Reshaping an antibody interface against the Cro regulator

The target is the DNA-binding transcriptional regulator Cro from Burkholderiaceae, or possibly one domain of it: MGDMDTNDPTPHPDWQMIERLGGASEVARLLGYPEKGGAQRVHNWKFRGIPADVKVKHPELFLSDLIDRAKSSDDTQPPVGDVAGEGE

The starting binder is an antibody Fv: VH: EVQLVQSGAEVKKPGESLKISCRGSGYSLTSALIGWVRQMPGKGLEWMGIILPALSFIRYSPSFQGQVTISADKSINTAYLQWSSLKASDTAMYYCARDGVDKPYSGAAFEYWGQGTLVTVSS VL: DIQMTQSPSSLSASVGDRVTITCRASQSVSNYLNWYQQKPGKTPKLLIYAVSNLQSGVPSRFSGSGSGTDFTLTISSLQPEDFATYYCQQLGIYAIISFGQGTKVEIK

Predicted complex (target, then binder):
Amino acid sequence: MGDMDTNDPTPHPDWQMIERLGGASEVARLLGYPEKGGAQRVHNWKFRGIPADVKVKHPELFLSDLIDRAKSSDDTQPPVGDVAGEGE
Amino acid sequence: EVQLVQSGAEVKKPGESLKISCRGSGYSLTSALIGWVRQMPGKGLEWMGIILPALSFIRYSPSFQGQVTISADKSINTAYLQWSSLKASDTAMYYCARDGVDKPYSGAAFEYWGQGTLVTVSS
Amino acid sequence: DIQMTQSPSSLSASVGDRVTITCRASQSVSNYLNWYQQKPGKTPKLLIYAVSNLQSGVPSRFSGSGSGTDFTLTISSLQPEDFATYYCQQLGIYAIISFGQGTKVEIK
């Protein structure tokens, strides 16, 4: 995979979310970034990934990723407040 | 085992308030996406809204924005759906539902469903 | 807003028939398209998530396919217990969810 693309590294997996949302310019608009420079700011994430703080501040744009990351944090633990025994 | 247990059936008059609940077990609200779904008698499923309590994020369907309030209390692992003033047209079955525990890339696929709360609003 | 239109609204079929239900989105959705079964008097049950992934415990005669705006649920050999209403559901941008209007499958 990498050896065929020596001049053009593979984008971060997050980049698929940017493309689904309409590309760097559209995401910059959705995030409220300035028209000048906003698209470049989003484009800078292509190989680095979307900053975690951007994702959590905009759940309406990144909900599927936020849900998936929550599941990988091991939800097999009992709920806070121990409601597993409620009325059972 | 993940379970969602909803509060019992309600018979109300127009203009009254109501708050129904969805209590979870076998999971924490800190990892859950909870949705509310209406089903009017003989009709299909209608999405009302979602809550992601970990981020204090709530999104309403445009059809239900301003008509209901969705909330959660993490200390008792419970989500709520609330009306300030019921109408006869609110007569329906109301479901809460949770996304899957171990489903990567599921995109708000509701794997777990409460048993439903029947709300009847009549004069 | 993304509207989901299912076809047909209802159908009658015999045990053993191949049944195809379609769901069309008013604009392109990615892989966030799910299918549910609801039997009379029962809660909905997740069948297929993310277009084509079969939920655990769901018989292999159910399958999902599609992309863009057009999605299909297929039952390869209809069984008596498959009498139900089927719903597609999507997650769109801005965290807006919608269900199709449902397809009622009746056994002849």

Binder residues carry HC or LC for the heavy or light chain, and unprefixed residues belong to the target. Numbering runs sequentially along each chain. Every structure and binding effect here is computed, not measured.

The site is mostly helical. Leu21, Leu30, Leu61, Leu63, Leu66 and Ile67 offer nonpolar surface, interspersed with polar residues such as Arg20, Glu60, Ser64 and Lys71. At the start, the heavy chain covers the stretch from Pro59 to Lys71, while the light chain meets Glu60, Leu61 and Ser64 and reaches across to Arg20, Leu21 and Leu30. Each round modifies the baseline, meaning the best design so far, and is judged against it.

Round 1 makes HC D99N, which comes out ahead in the prediction. HC Asp99, in CDR-H3, forms a salt bridge with Lys71, whereas the neutral asparagine only grazes Ile67 and Lys71 in a shifted pose. The contacts do not explain the gain, though a charge at an interface can cost more in lost hydration than its salt bridge repays. This variant becomes the baseline.

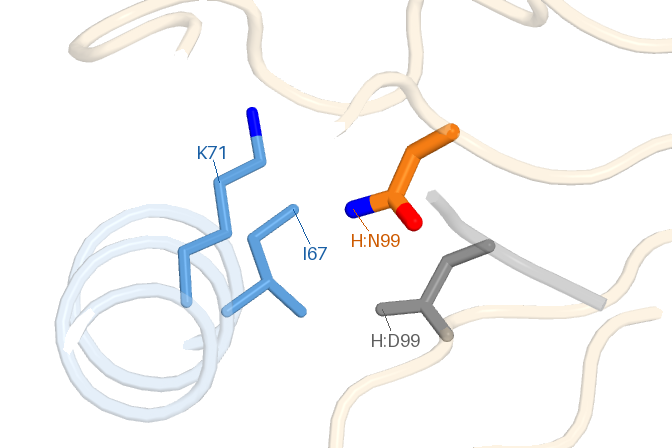
HC D99N beside target Ile67 and Lys71, with the old side chain in gray, the new one in orange and target residues in blue. Only one of the repeated predictions is pictured each time, with dashes for its possible hydrogen bonds; some don't hold up in repeat predictions, and the text doesn't count them.

Round 2 combines HC N99W, V101Q and S106W in CDR-H3 and is predicted to bind far worse. In the baseline, HC Ser106 hydrogen-bonds to Lys71, which the other two residues only brush. The variant cannot be placed reliably, so its contacts are unknown, but two tryptophans may overcrowd the loop. The baseline stands.

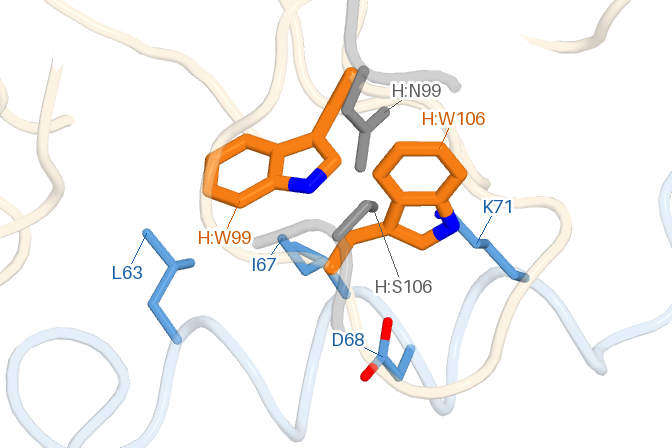
HC S106W and N99W overlaid on the earlier pose, near target Leu63, Ile67, Asp68 and Lys71.

Round 3 tries HC G107D with LC Y32F and G92P, a set expected to reduce affinity sharply. LC Tyr32, in CDR-L1, lies against Arg20 and Ser64 and hydrogen-bonds to the latter, while the two glycines make little or no contact. No dependable binding geometry emerges, and the set is dropped. The missing hydroxyl could matter, as could the backbone freedom lost with the glycines.

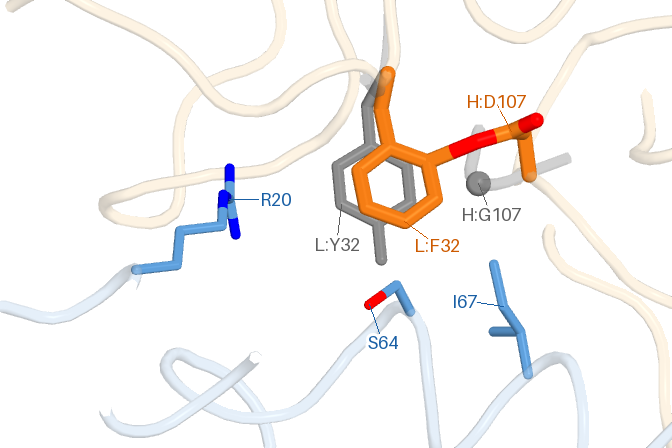
LC Y32F and HC G107D overlaid on the earlier pose, near target Arg20, Ser64 and Ile67.

In round 4, HC S31T and L33F with LC Y94L are predicted to be severely damaging. Beforehand, in CDR-H1, HC Ser31 touches Ala70 and hydrogen-bonds to Asp75, and HC Leu33 rests on Leu63 and Ile67. LC Tyr94, in CDR-L3, covers Leu30 and Leu61. Reshaping all three may spoil the fit, but the new pose is too uncertain to assign blame. None is kept.

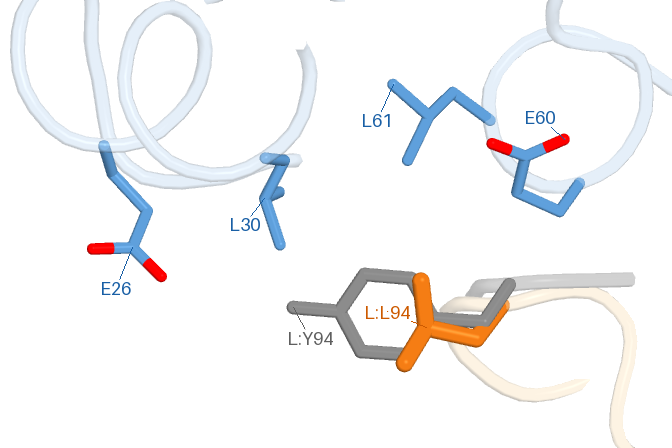
LC Y94L with target Glu26, Leu30, Glu60 and Leu61.

Round 5 brings HC A54L together with LC Y94F and I97F, and the variant is predicted to bind better. As the pose shifts, LC Phe94 retains the packing on Leu30 and Leu61 and a backbone hydrogen bond with Glu60, and also reaches Leu21. LC Phe97, in the same loop, meets Leu63, where isoleucine had no steady contact. HC position 54, in CDR-H2, has no stable partner either way. Fuller coverage of the target's leucines is a plausible reason, though no substitution is isolated. All three join the baseline.

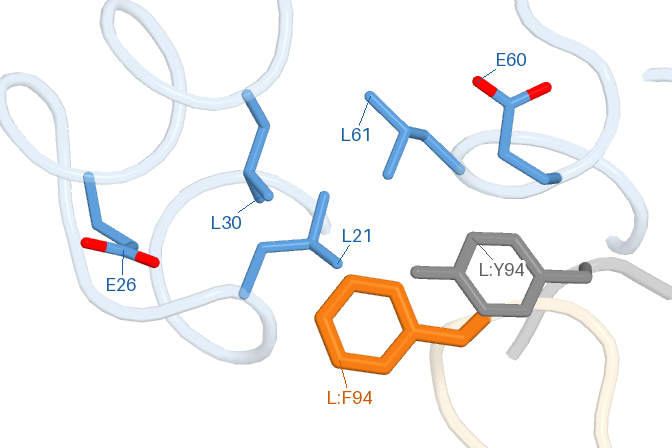
LC Y94F with target Leu21, Glu26, Leu30, Glu60 and Leu61.

Round 6 tests HC A108V alone, and it comes out far behind in the prediction. The CDR-H3 alanine skims Ile67, while the bulkier valine presses on Ser64. The pose moves, separating LC Ser30 from Arg20 and LC Leu91 from Ser64 as packing partners, and LC Ala95 stops packing on Glu60. The new contact seems to come at the light chain's expense, and the baseline is unchanged.

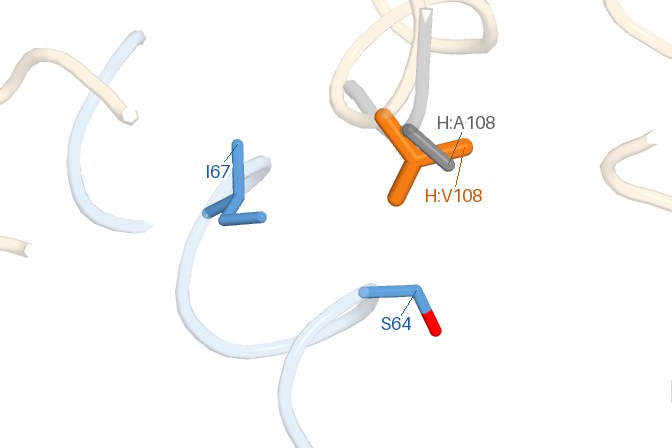
HC A108V near target Ser64 and Ile67, with the old binder overlaid on the new pose.

Round 7 repeats HC A108V alongside HC L52F and P104S, a combination predicted to boost binding. HC Leu52, in CDR-H2, only grazes Leu63 and Ile67, but phenylalanine lies across Leu66, Ile67 and Ala70. HC Val108 again meets Ser64, and HC position 104 has no steady contact before or after. In the shifted pose, HC Lys103 packs against Lys71, the backbone of HC Tyr105 hydrogen-bonds to it, and LC Tyr32 gains packing on Arg20. HC Leu33 gives up Leu63, and LC Leu91 gives up Ser64.

All three substitutions are carried forward. The broad ring on a nonpolar helix face is the most visible explanation, although removing the proline may also help CDR-H3 accommodate valine. A substitution that hurts alone can thus belong to a favorable combination.

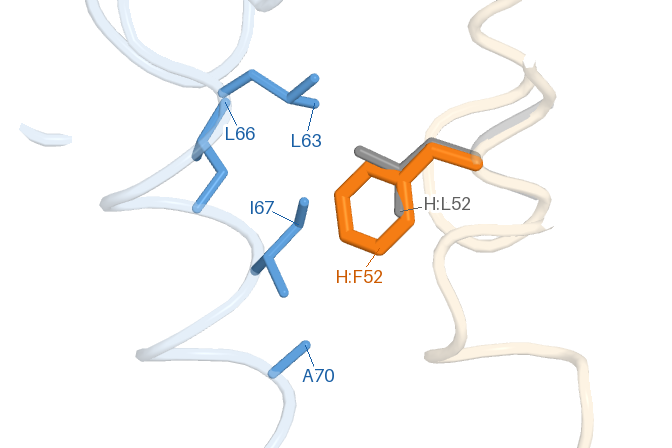
HC L52F near target Leu63, Leu66, Ile67 and Ala70, with the old binder overlaid on the new pose.

Round 8 makes HC L33V, which is predicted to diminish binding. Both side chains rest on Ile67, but the pose adjusts. HC Phe52 trades Ala70 for Leu63, HC Ser31 picks up Ala70, and the backbone of HC Gly100 hydrogen-bonds to Lys71. These mixed changes do not clearly explain the loss. Leucine stays.

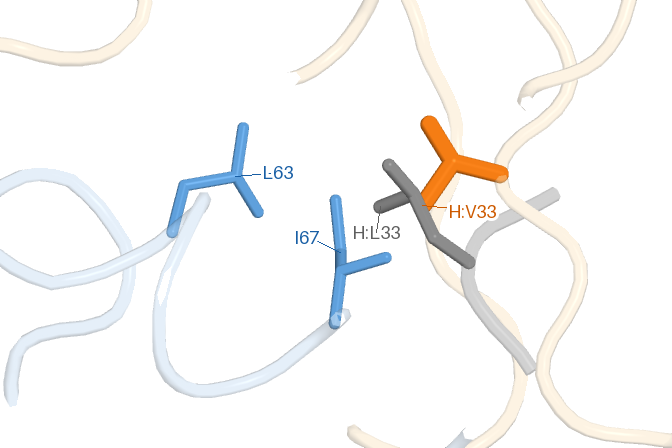
HC L33V with target Leu63 and Ile67.

In round 9, HC L55K is expected to reduce affinity. The CDR-H2 leucine sits against Leu66, whereas lysine loses that packing and scarcely reaches Val56. A flexible, charged side chain is probably a poor partner for this nonpolar patch, and it is not adopted.

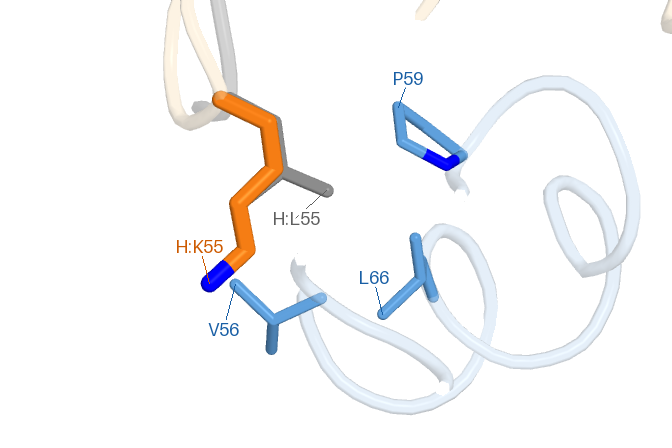
HC L55K with target Val56, Pro59 and Leu66.

Round 10 introduces HC S31Y and D102Y with LC I93W and comes out behind in the prediction. HC Tyr31 exchanges the serine's hydrogen bond to Asp75 for packing on Asp74. HC Tyr102, in CDR-H3, lies against Ser72, Asp74 and Asp75, where aspartate only brushed Lys71. LC Trp93 keeps the isoleucine's contact with Leu21 and adds Arg20, but LC Tyr32 loses Arg20 as the pose shifts. Aromatic bulk against polar residues may not repay the interactions it displaces. The baseline holds.

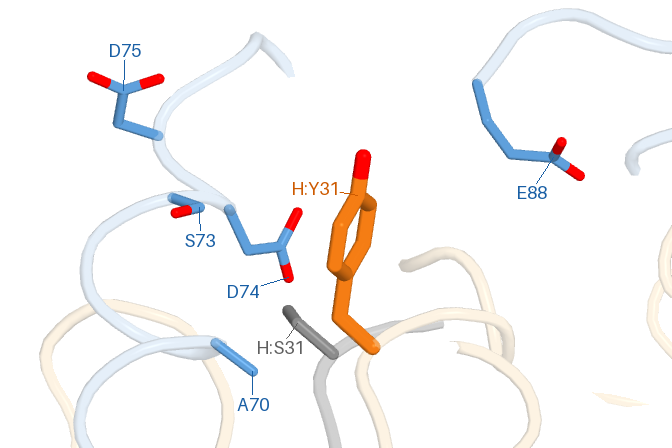
HC S31Y with target Ala70, Ser73, Asp74, Asp75 and Glu88.

Round 11 combines HC G26S and G107W with LC A95R and is predicted to bind much worse. In the baseline, HC Gly26 lightly touches Gln77 and Pro78, HC Gly107 skirts Asp68 and Lys71, and LC Ala95 shares a backbone hydrogen bond with Glu60. The variant has no trustworthy pose and is set aside. Tryptophan or arginine may be too large where the loops run close to the target.

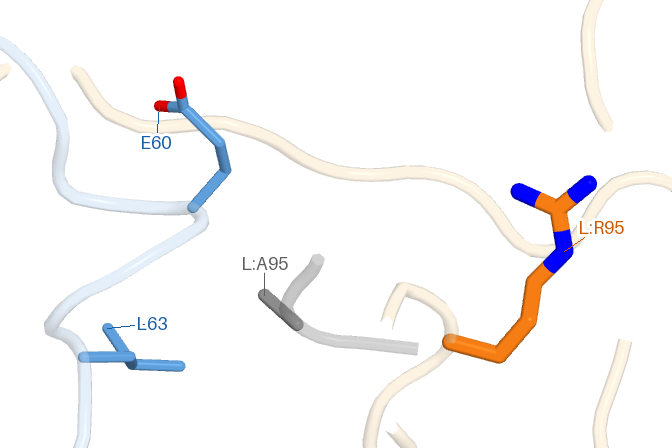
LC A95R overlaid on the earlier pose, near target Glu60 and Leu63.

Round 12 tries LC S30W, which is predicted to be tolerated, with essentially no change. The CDR-L1 serine both hydrogen-bonds to Arg20 and packs against it, while tryptophan keeps only the packing in a shifted pose. A broad ring beside arginine may offset the missing bond. With no clear gain, serine remains.

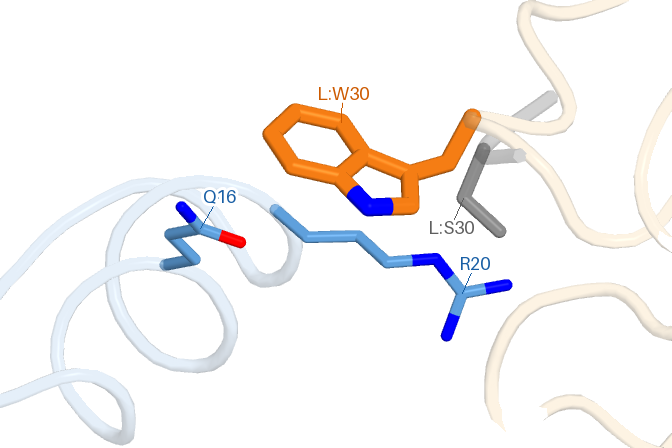
LC S30W with target Gln16 and Arg20.

In round 13, HC L33V, F52M and D102Q are together predicted to be damaging. HC Val33 still meets Ile67, and HC Gln102 is as marginal to Lys71 as the aspartate. HC Met52 only skims the patch that phenylalanine covers. HC Tyr105 also loses its bond to Lys71, and LC Tyr32 its packing on Arg20. Losing the ring likely contributes, but the valine is already unfavorable alone. The set is discarded.

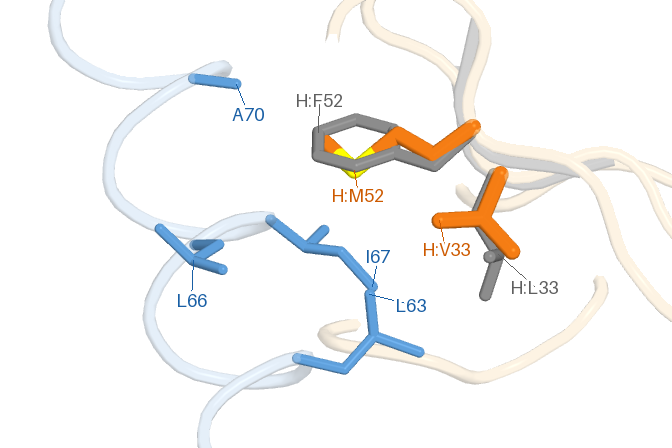
HC F52M and L33V near target Leu63, Leu66, Ile67 and Ala70, with the old binder overlaid on the new pose.

Round 14 makes HC G26D and F52L with LC F94L, and predicted binding is worse. HC Asp26 stays peripheral, near Gln77 to Pro79. HC Leu52 gives up Leu66, Ile67 and Ala70, and LC Leu94 keeps the backbone bond with Glu60 but releases Leu30 and Leu61. Although HC Leu33 regains Leu63, leucine appears too small to replace these rings. The baseline is retained.

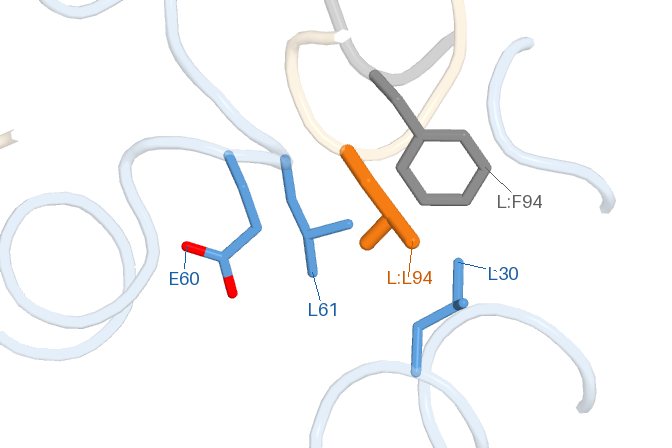
LC F94L with target Leu30, Glu60 and Leu61.

Round 15 pairs the reversions HC F52L and L54A with LC Y32F and is expected to reduce affinity greatly. HC Leu52 again only grazes Leu63, and HC Ala54 loses a faint contact with Ala70. LC Phe32 still touches Ser64 but lacks the hydrogen bond and the Arg20 packing. In the shifted pose HC Leu33 regains Leu63, while HC Tyr105 loses its bond to Lys71 and LC Ser30 its packing on Arg20. Loosening both chains at once may explain the size of the drop, and the variant is not kept.

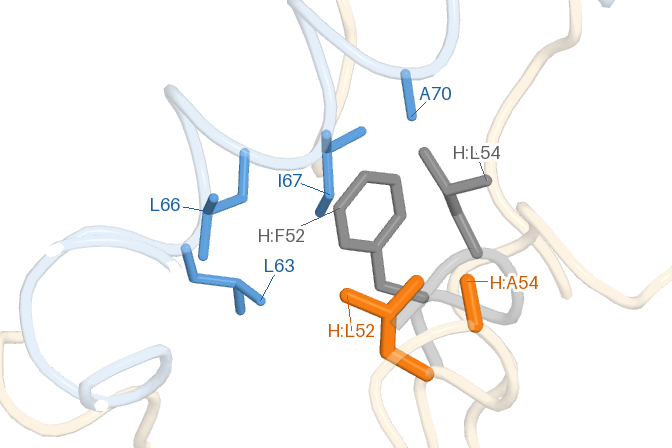
HC F52L and L54A with target Leu63, Leu66, Ile67 and Ala70.

The best design overall is the baseline from round 7, carrying HC L52F, A54L, D99N, P104S and A108V with LC Y94F and I97F. It is predicted to bind far better than the start, with moderate confidence in the modelled interface.

Its sequence is: VH: EVQLVQSGAEVKKPGESLKISCRGSGYSLTSALIGWVRQMPGKGLEWMGIIFPLLSFIRYSPSFQGQVTISADKSINTAYLQWSSLKASDTAMYYCARNGVDKSYSGVAFEYWGQGTLVTVSS VL: DIQMTQSPSSLSASVGDRVTITCRASQSVSNYLNWYQQKPGKTPKLLIYAVSNLQSGVPSRFSGSGSGTDFTLTISSLQPEDFATYYCQQLGIFAIFSFGQGTKVEIK

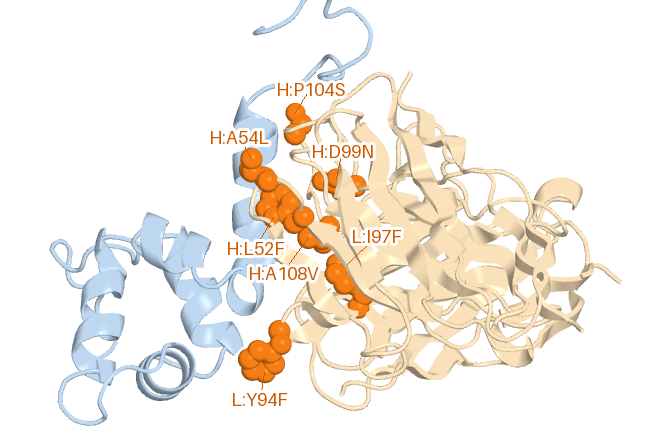
The final complex, with the target in pale blue, the binder in pale orange and side chains that differ from the start as orange spheres.

Against this target, the predictions favor nonpolar side chains fitted to the hydrophobic helix surfaces. HC Phe52 spans Leu66, Ile67 and Ala70, supported by HC Leu33 on Ile67, HC Leu55 on Leu66 and the unvaried HC Phe57 on Pro59, Glu60 and Leu63. LC Ile93, Phe94 and Phe97 cover Leu21, Leu30, Leu61 and Leu63. Single substitutions support the leucines at HC 33 and 55, whereas the evidence for the new phenylalanines comes only from combinations.

Around that core, the favored design uses hydroxyl-bearing residues for hydrogen bonds: HC Ser31 to Asp75, LC Tyr32 to Ser64, and LC Ser30 to Arg20, where tryptophan is also tolerated. Backbone bonds link LC Phe94 and Ala95 to Glu60, and HC Tyr105 to Lys71. Neutral asparagine is preferred to aspartate at HC 99.

The predictions argue against lysine at HC 55, valine at HC 33, and valine at HC 108 without its accompanying changes. They also disfavor the combinations that remove the rings at HC 52 or LC 94, strip the hydroxyl from LC 32, or put tryptophan at the small CDR-H3 positions.